Biochemist: The target is a VanZ-like domain-containing protein from Actinomycetota, and the binder is a 70-residue minibinder.

Target sequence: MSDTVWINQRQPQTLYISQFLLYFSAVISIFDQPPTGVFSNFVIRNGLLILIVFGSAGGAFGIANNKRLGYILGIVAAIAPFAIRFELARQIDIGFAIEWNIIGGMFDVALIAALVHPMSRNYQKIWFR

Starting design: SETEQEIANLEGIYDSLTAKLDRLIDDAAKYGIEHDAFVQWKIKLLKKLIKKVKAKIKEKKAQLAAELAN

The two are predicted to dock like this:
């Protein structure tokens, strides 16, 4: 109860890595903001930015403390960059959507893979609240 | 209109990429790393992306002009 933590090493490796990738995503997004301006809708534009920055950090924190809402938030936040890439591909071209942030895209794929990995899914089903 | 909003979105992306390129060039000169292979690759990539967005903006402005003429 009183042992709230920022990082939880006792979880499976896929959830442990997910915590780091989510915190990393939040920090990077502050300094290198994702191009949410590609969306015309003000609510979507600002909602995605908030989700990526604060949703990623909140998701990581929630995961570290075995919170199911944190896991769900982390997954939703992990999907958001792909929605941005889809819209970039639609408005410009797929090469642009890939090339504008190749390294970030590799991290985005790694994060979603770690979050949905059977080890992560099974552990959160049993232990997260 | 929808075309006008799309142009505004693309111009925002263009401005963001141009700002990133300018900062990269300035920082590379400041730290003396203009000739580093990674820095040169990133500069070329940013220039390519800016050119793509600029071409798309020109295409959309032509589309808008055609819509207004009809």
């Amino acid at each position: 109860m009183s042992d709230t933590v920022w990082i939880n090493q006792r979880q499976p490796q896929t959830l442990y890595i997910s915590q780091f990738l989510l915190y990393f995503s939040a920090v990077i997004s502050i300094f290198d903001q994702p191009p949410t301006g590609v969306f015309s809708n003000f609510v979507i534009r600002n909602g995605l930015l908030i989700l990526i920055v604060f949703g990623s950090a909140g998701g990581a924190f929630g995961i570290a403390n075995n919170k199911r809402l944190g896991y769900i938030l982390g997954i939703v936040a992990a999907i958001a960059p792909f929605a941005i890439r889809f819209e970039l591909a639609r408005q410009i071209d797929i090469g642009f959507a890939i090339e504008w942030n190749i390294i970030g895209g590799m991290f985005d794929v790694a994060l979603i893979a770690a979050l949905v990995h059977p080890m992560s899914r099974n552990y959160q089903k049993i232990w997260f609240r | 209109s929808e075309t006008e909003q799309e142009i505004a979105n693309l111009e925002g992306i263009y401005d963001s990429l141009t700002a990133k390129l300018d900062r990269l060039i300035d920082d590379a000169a400041k730290y003396g790393i203009e000739h580093d292979a990674f820095v040169q690759w990133k500069i070329k990539l940013l220039k390519k992306l800016i050119k793509k967005v600029k071409a798309k903006i020109k295409e959309k402005k032509a589309q808008l002009a055609a819509e207004l003429a009809n």

How does the starting design sit on the target?

Structural biologist: All structures and effects here come from computational assessment of the interface, not from experiment. The binder presents two helices. On the first, Asn9 hydrogen-bonds to the target's Ser40, Arg45 and Val38 backbone. Leu10, Ile13 and Leu17 rest against target Ile92, Val38 and Phe96 respectively, and Lys20 forms a salt bridge with target Asp32.

On the second helix, Leu49, Lys52 and Val53 gather around target Phe96, while Leu45 lies against target Glu99. Binder Lys48 and Lys52 pair with the target's Glu99 and Asp93. Each variant is compared with its parent, the best design up to that point.

Biochemist: Is the effect of the binder substitution L49Q on affinity positive, negative, or null?

Structural biologist: Negative, in the prediction. Leu49 lies against the target's Phe96, Glu99 and Trp100, whereas glutamine keeps only Phe96. A polar amide is probably a poor match for this largely aromatic patch.

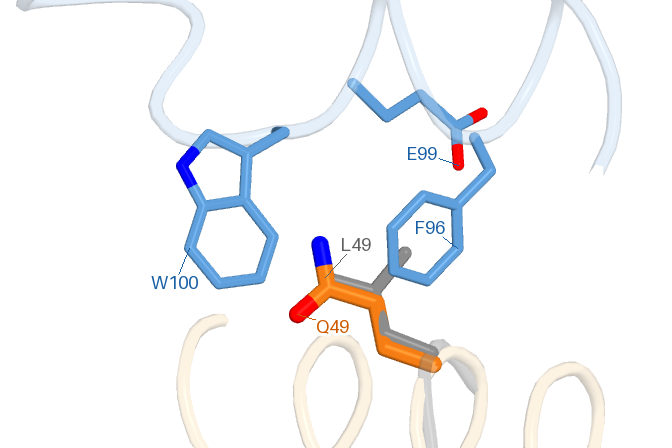
L49Q beside target Phe96, Glu99 and Trp100, with the old side chain in gray, the new one in orange and target residues in blue. The close-ups each come from a single predicted structure, whose polar contacts are dashed; some don't hold up in repeat predictions, and the text doesn't count them.

Biochemist: Which direction does binding move with W41V?

Structural biologist: Downward, as modelled. Trp41, on the second helix, only grazes target Ile102, and valine makes no lasting contact. The large ring may supply useful nonpolar cover, although so light a contact hardly explains the loss.

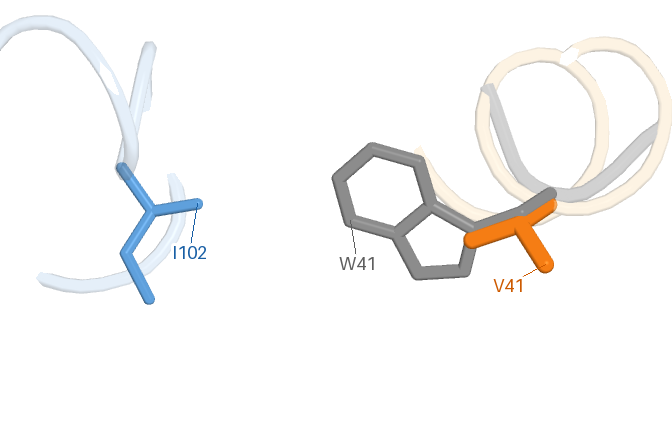
W41V near target Ile102.

Biochemist: Tighter or looser binding after I50M?

Structural biologist: Neither, really, by the prediction, so the parent stays. Neither side chain engages the target from this second-helix position, and exchanging one hydrophobic residue for another seems tolerated.

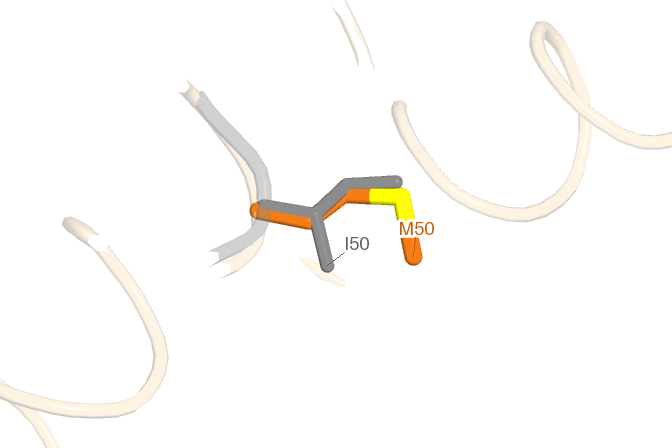
I50M, with no target residue close enough to be drawn.

Biochemist: Is L49N favourable or unfavourable for binding?

Structural biologist: Strongly unfavourable, as computed. Like glutamine, asparagine keeps target Phe96 but gives up Glu99 and Trp100. It is shorter as well as polar, which may be why it costs more.

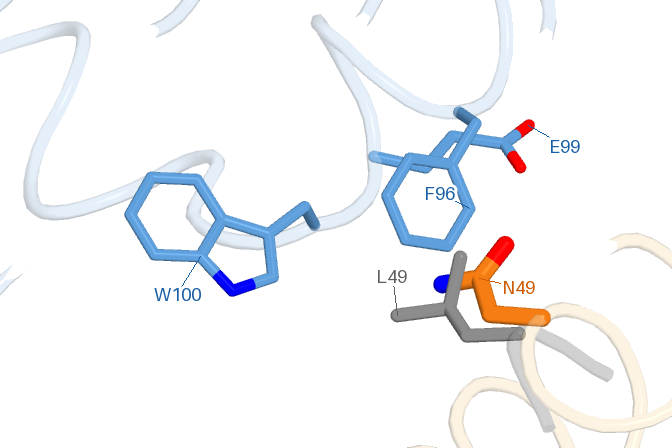
L49N with target Phe96, Glu99 and Trp100.

Biochemist: Does the L17R variant still hold onto the target as well as before?

Structural biologist: No, it is predicted to hold on far less well. Leu17 meets target Phe96 from the first helix, and the arginine variant has no reliable placement. I infer that a long, charged side chain is hard to accommodate against that ring.

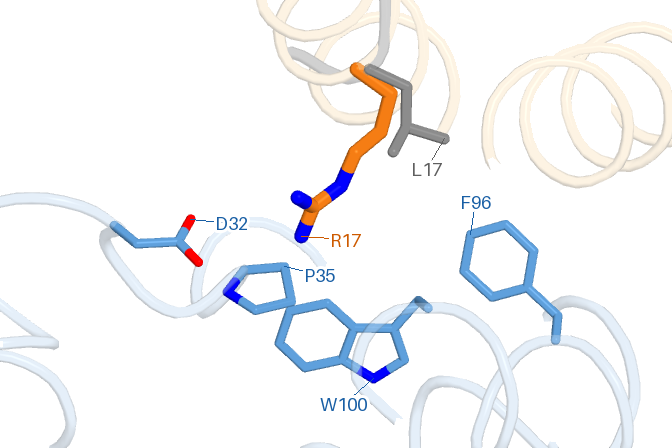
L17R laid onto the parent's pose, with target Asp32, Pro35, Phe96 and Trp100.

Biochemist: Is the effect of K56R positive, negative, or null?

Structural biologist: Null for predicted affinity. Lys56, on the second helix, brushes the target's Gln91 and Ile92. Arginine hydrogen-bonds to the Gln91 backbone and settles against Ile92, but the added contact brings no clear gain, and lysine stays.

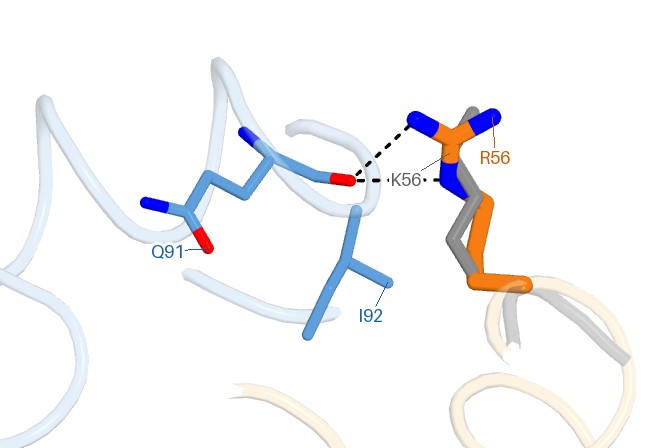
K56R beside target Gln91 and Ile92.

Biochemist: Which way does binding move with L49I?

Structural biologist: Downward, in the model. Isoleucine reaches target Phe96, Glu99 and Trp100 just as leucine does, so the contacts don't explain it. Shape may matter alongside hydrophobicity, since isoleucine branches closer to the backbone and suits a helix somewhat less well.

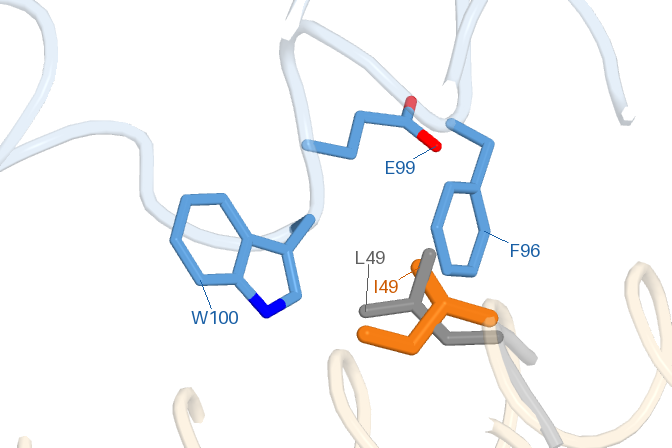
L49I with target Phe96, Glu99 and Trp100.

Biochemist: Tighter or looser after N9L?

Structural biologist: Much looser, by prediction. The amide of binder Asn9 hydrogen-bonds to the target's Ser40, Arg45 and Val38 backbone. Leucine's side chain cannot make those bonds and simply rests on target Gly37, which likely accounts for the drop.

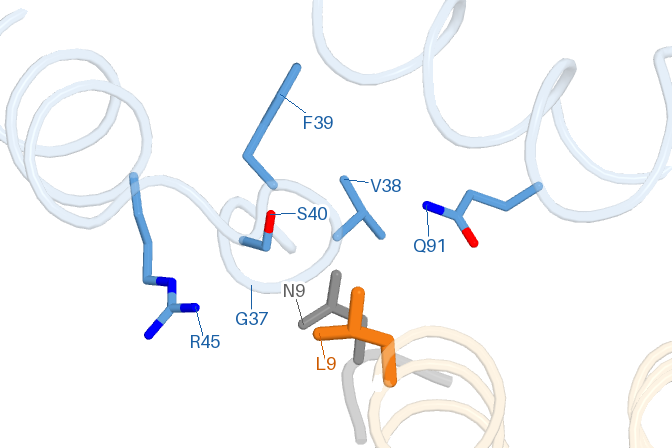
N9L among target Gly37, Val38, Phe39, Ser40, Arg45 and Gln91.

Biochemist: Would you call K52E favourable or unfavourable for binding?

Structural biologist: Favourable, as computed, and this variant becomes the parent. The local contacts don't explain it: Lys52 pairs with target Asp93 and leans on Phe96, while glutamate puts a negative charge near the target's acidic Asp93 and Glu99.

The gain may come from the first helix. There the Gly12 backbone now hydrogen-bonds to target Thr36, Ile13 meets target Gly37, and Ser16 meets target Pro35.

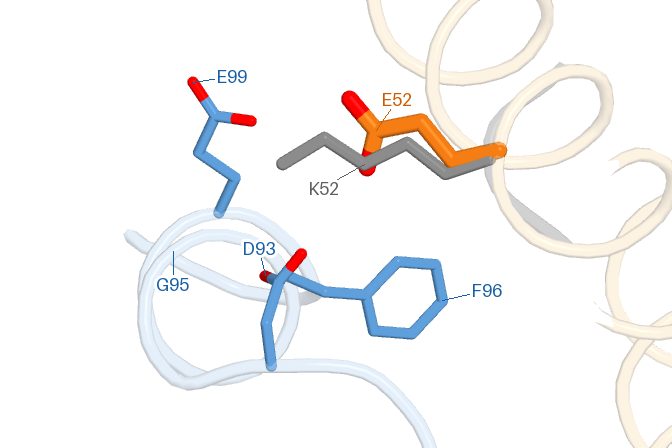
K52E near target Asp93, Gly95, Phe96 and Glu99.

Biochemist: With L10F added, does that parent hold on as well as before?

Structural biologist: No, its predicted grip is far weaker. Binder Leu10 sits against target Ile92, and with phenylalanine no dependable arrangement of the complex emerges. The rigid ring may not fit where leucine does.

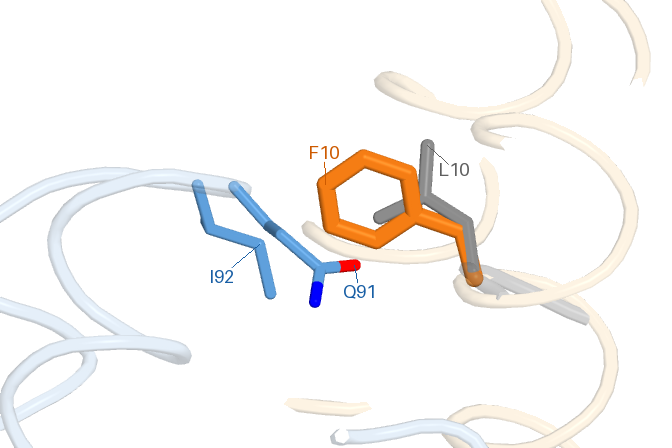
L10F superimposed on the parent's pose, with target Gln91 and Ile92.

Biochemist: And is the effect of L10H on affinity positive, negative, or null?

Structural biologist: Strongly negative, in the prediction. The binder's position is again uncertain, so I can't say what replaces leucine's contact with target Ile92. Histidine is another ring, and a polar one, which suggests a preference for an aliphatic side chain here.

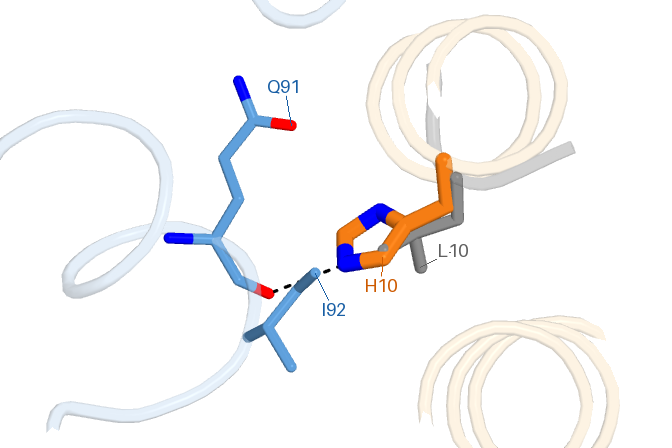
L10H near target Gln91 and Ile92.

Biochemist: Which direction does binding take with K48N?

Structural biologist: Downward, as modelled. Binder Lys48 forms a salt bridge with target Glu99, while the short, neutral asparagine stays out of contact. Binder Glu52 picks up a contact with target Phe96, apparently too little to replace the charge pair.

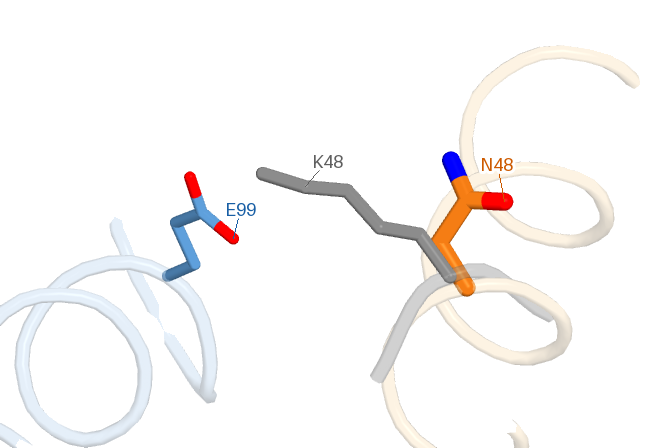
K48N beside target Glu99.

Biochemist: Tighter or looser with G12Q and K42Q together?

Structural biologist: Tighter, by prediction, and both are carried forward. On the first helix, Gly12 offers only a backbone hydrogen bond to target Thr36. Gln12 lies against the target's Thr36 and Gly37, hydrogen-bonding to the former and to the backbone of the latter. Binder Asn9 also gains contact with that glycine.

On the second helix, Lys42 skims target Trp100, and Gln42 makes no persistent contact. The new contacts centre on position 12, but the substitutions arrive together, so neither can take the credit alone.

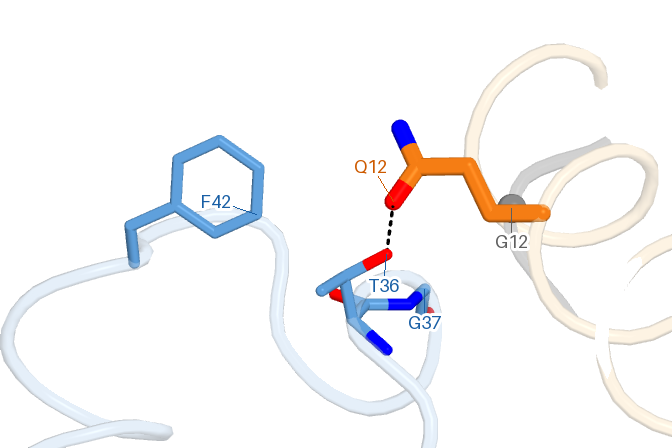
G12Q with target Thr36, Gly37 and Phe42.

Biochemist: Is the combination of Q5E and L17P favourable or unfavourable?

Structural biologist: Very unfavourable for predicted binding. In the parent's first helix, Gln5 touches target Ser40 and Leu17 touches target Phe96, but the variant cannot be placed with confidence. Proline tends to disrupt helices, making it a plausible cause, though the new charge at position 5 could contribute.

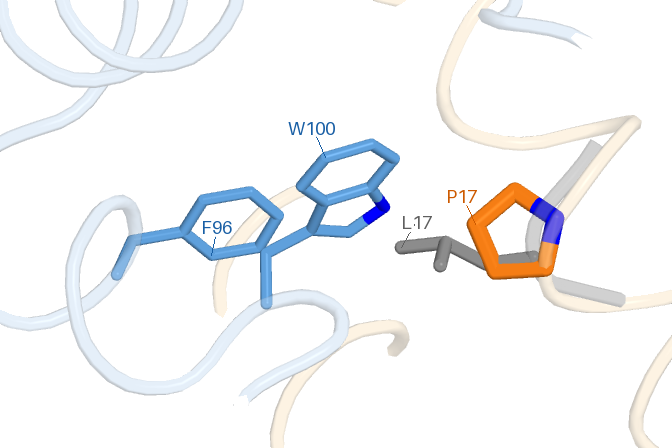
L17P laid onto the parent's pose, with target Phe96 and Trp100.

Biochemist: Does the E52Y variant hold onto the target as well as its parent?

Structural biologist: No, it is expected to hold on less well. Tyrosine removes the like-charge pairing and lies across the target's Asp93, Gly95 and Phe96, and binder Ile13 and Lys48 gain contacts too. However, binder Asn9 and Gln12 lose their hydrogen bonds to target Ser40 and Thr36, and Leu10 leaves target Ile92. Those distant losses may outweigh the gains.

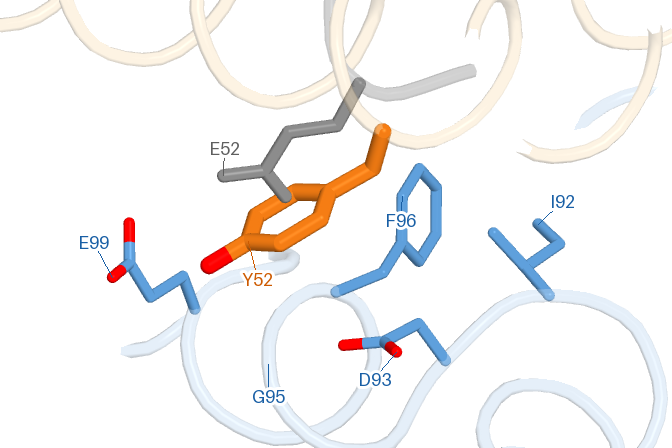
E52Y among target Ile92, Asp93, Gly95, Phe96 and Glu99.

Biochemist: Positive, negative, or null for K56L?

Structural biologist: Sharply negative for computed affinity. In this parent, Lys56 rests against target Ile92, and the leucine variant yields no trustworthy pose to explain the loss. Since arginine is tolerated in the starting design, length or positive charge may matter here.

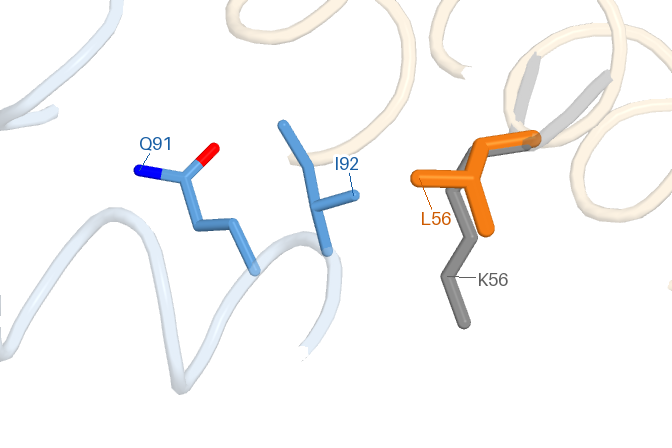
K56L superimposed on the parent's pose, with target Gln91 and Ile92.

Biochemist: Which direction does binding move with E52K?

Structural biologist: Upward, in the prediction, and this becomes the parent. Restoring lysine replaces a like-charge approach with the salt bridge to target Asp93 and the contact with Phe96. Binder Gln12 and Ile13 now reach target Pro35, and Gln12 bonds to the target's Thr36 backbone, although Asn9 loses its bond to target Ser40.

So glutamate fares better alongside binder Gly12 and Lys42, and lysine fares better once both are glutamine. Perhaps Gln12 secures the first helix in a way that makes glutamate's indirect benefit unnecessary.

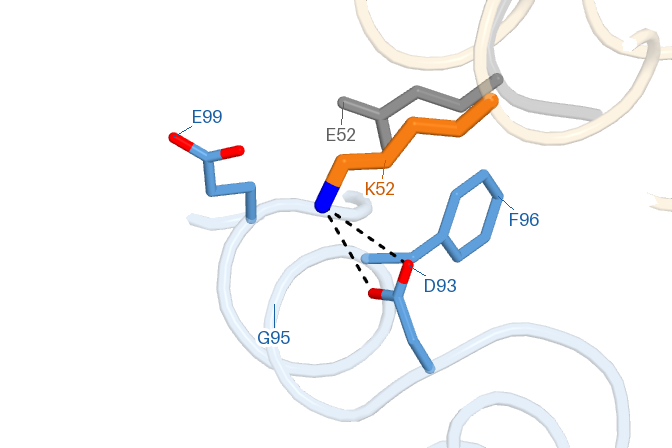
E52K near target Asp93, Gly95, Phe96 and Glu99.

Biochemist: Tighter or looser after F38A with L49E?

Structural biologist: Far looser, as modelled. On the second helix, Phe38 covers target Ile103, which alanine fails to reach. Glu49 keeps the target's Phe96 and Trp100 but loses Glu99, and binder Gln12 and Ile13 slip off target Pro35. Both lost nonpolar cover and an acid placed near target Glu99 could hurt, and their shares can't be separated.

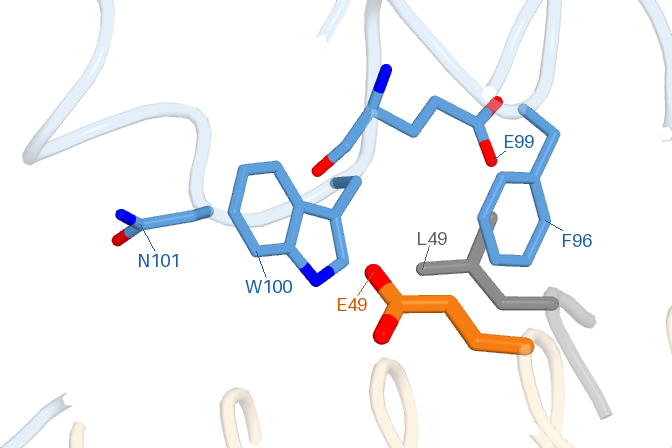
L49E with target Phe96, Glu99, Trp100 and Asn101.

Biochemist: On the present parent, is L10H favourable or unfavourable for binding?

Structural biologist: Strongly unfavourable again, by prediction. This time histidine keeps leucine's contact with target Ile92 and adds a hydrogen bond to target Gln91. Yet binder Gln12 loses its bonds to target Thr36 and its contact with Pro35, suggesting that fitting the ring disturbs the neighbouring interface.

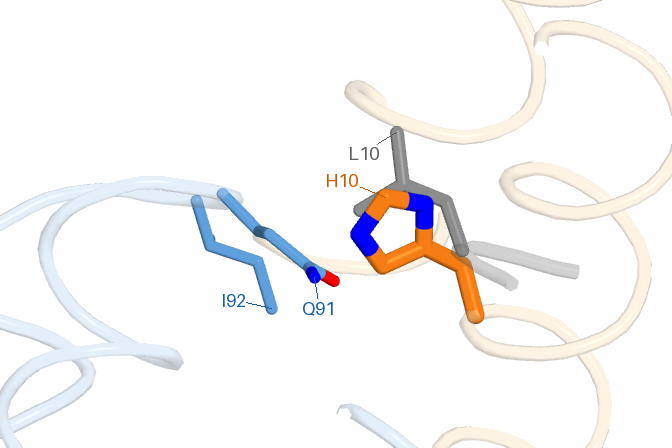
L10H beside target Gln91 and Ile92.

Biochemist: Which design comes out best overall?

Structural biologist: The one carrying G12Q and K42Q, with position 52 back at its original lysine. Its predicted binding is far better than the starting design's, and its interface is modelled with confidence.

Final design: SETEQEIANLEQIYDSLTAKLDRLIDDAAKYGIEHDAFVQWQIKLLKKLIKKVKAKIKEKKAQLAAELAN

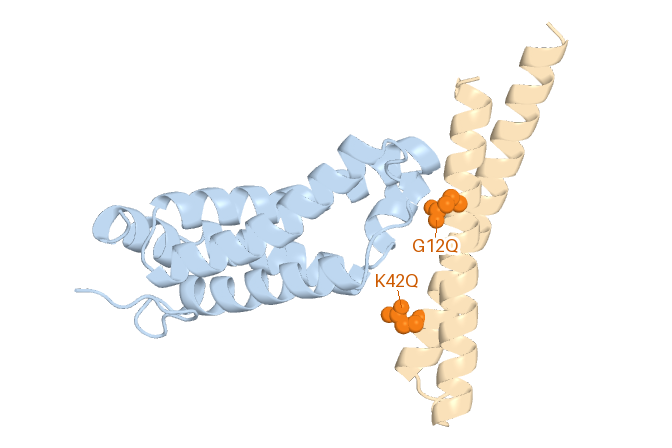
The whole final complex, with the target in pale blue, the binder in pale orange and the side chains that differ from the start as orange spheres.

Biochemist: What does this target want from a binder?

Structural biologist: The predictions favour a hydrophobic centre, with binder Leu10 against target Ile92, Leu17 against target Phe96, and Leu49 against target Phe96 and Trp100. Binder Phe38 and Trp41 extend the cover toward target Ile102 and Ile103, and large side chains seem worth keeping there, though only Trp41 is changed on its own.

Around that centre, they favour amides at binder positions 9 and 12, facing the target's stretch from Pro35 to Ser40, with the caveat that Gln12 is only seen together with Gln42. Lysines at binder positions 48 and 52 complement target Glu99 and Asp93, although the preference at 52 depends on the rest of the binder. Position 56 suits lysine or arginine.

They argue against rings at binder position 10, arginine and probably proline at 17, polar or beta-branched residues at 49, and leucine at 9 or 56. They also caution against trusting a new local contact when it comes at the expense of the first helix's hydrogen bonds to the target.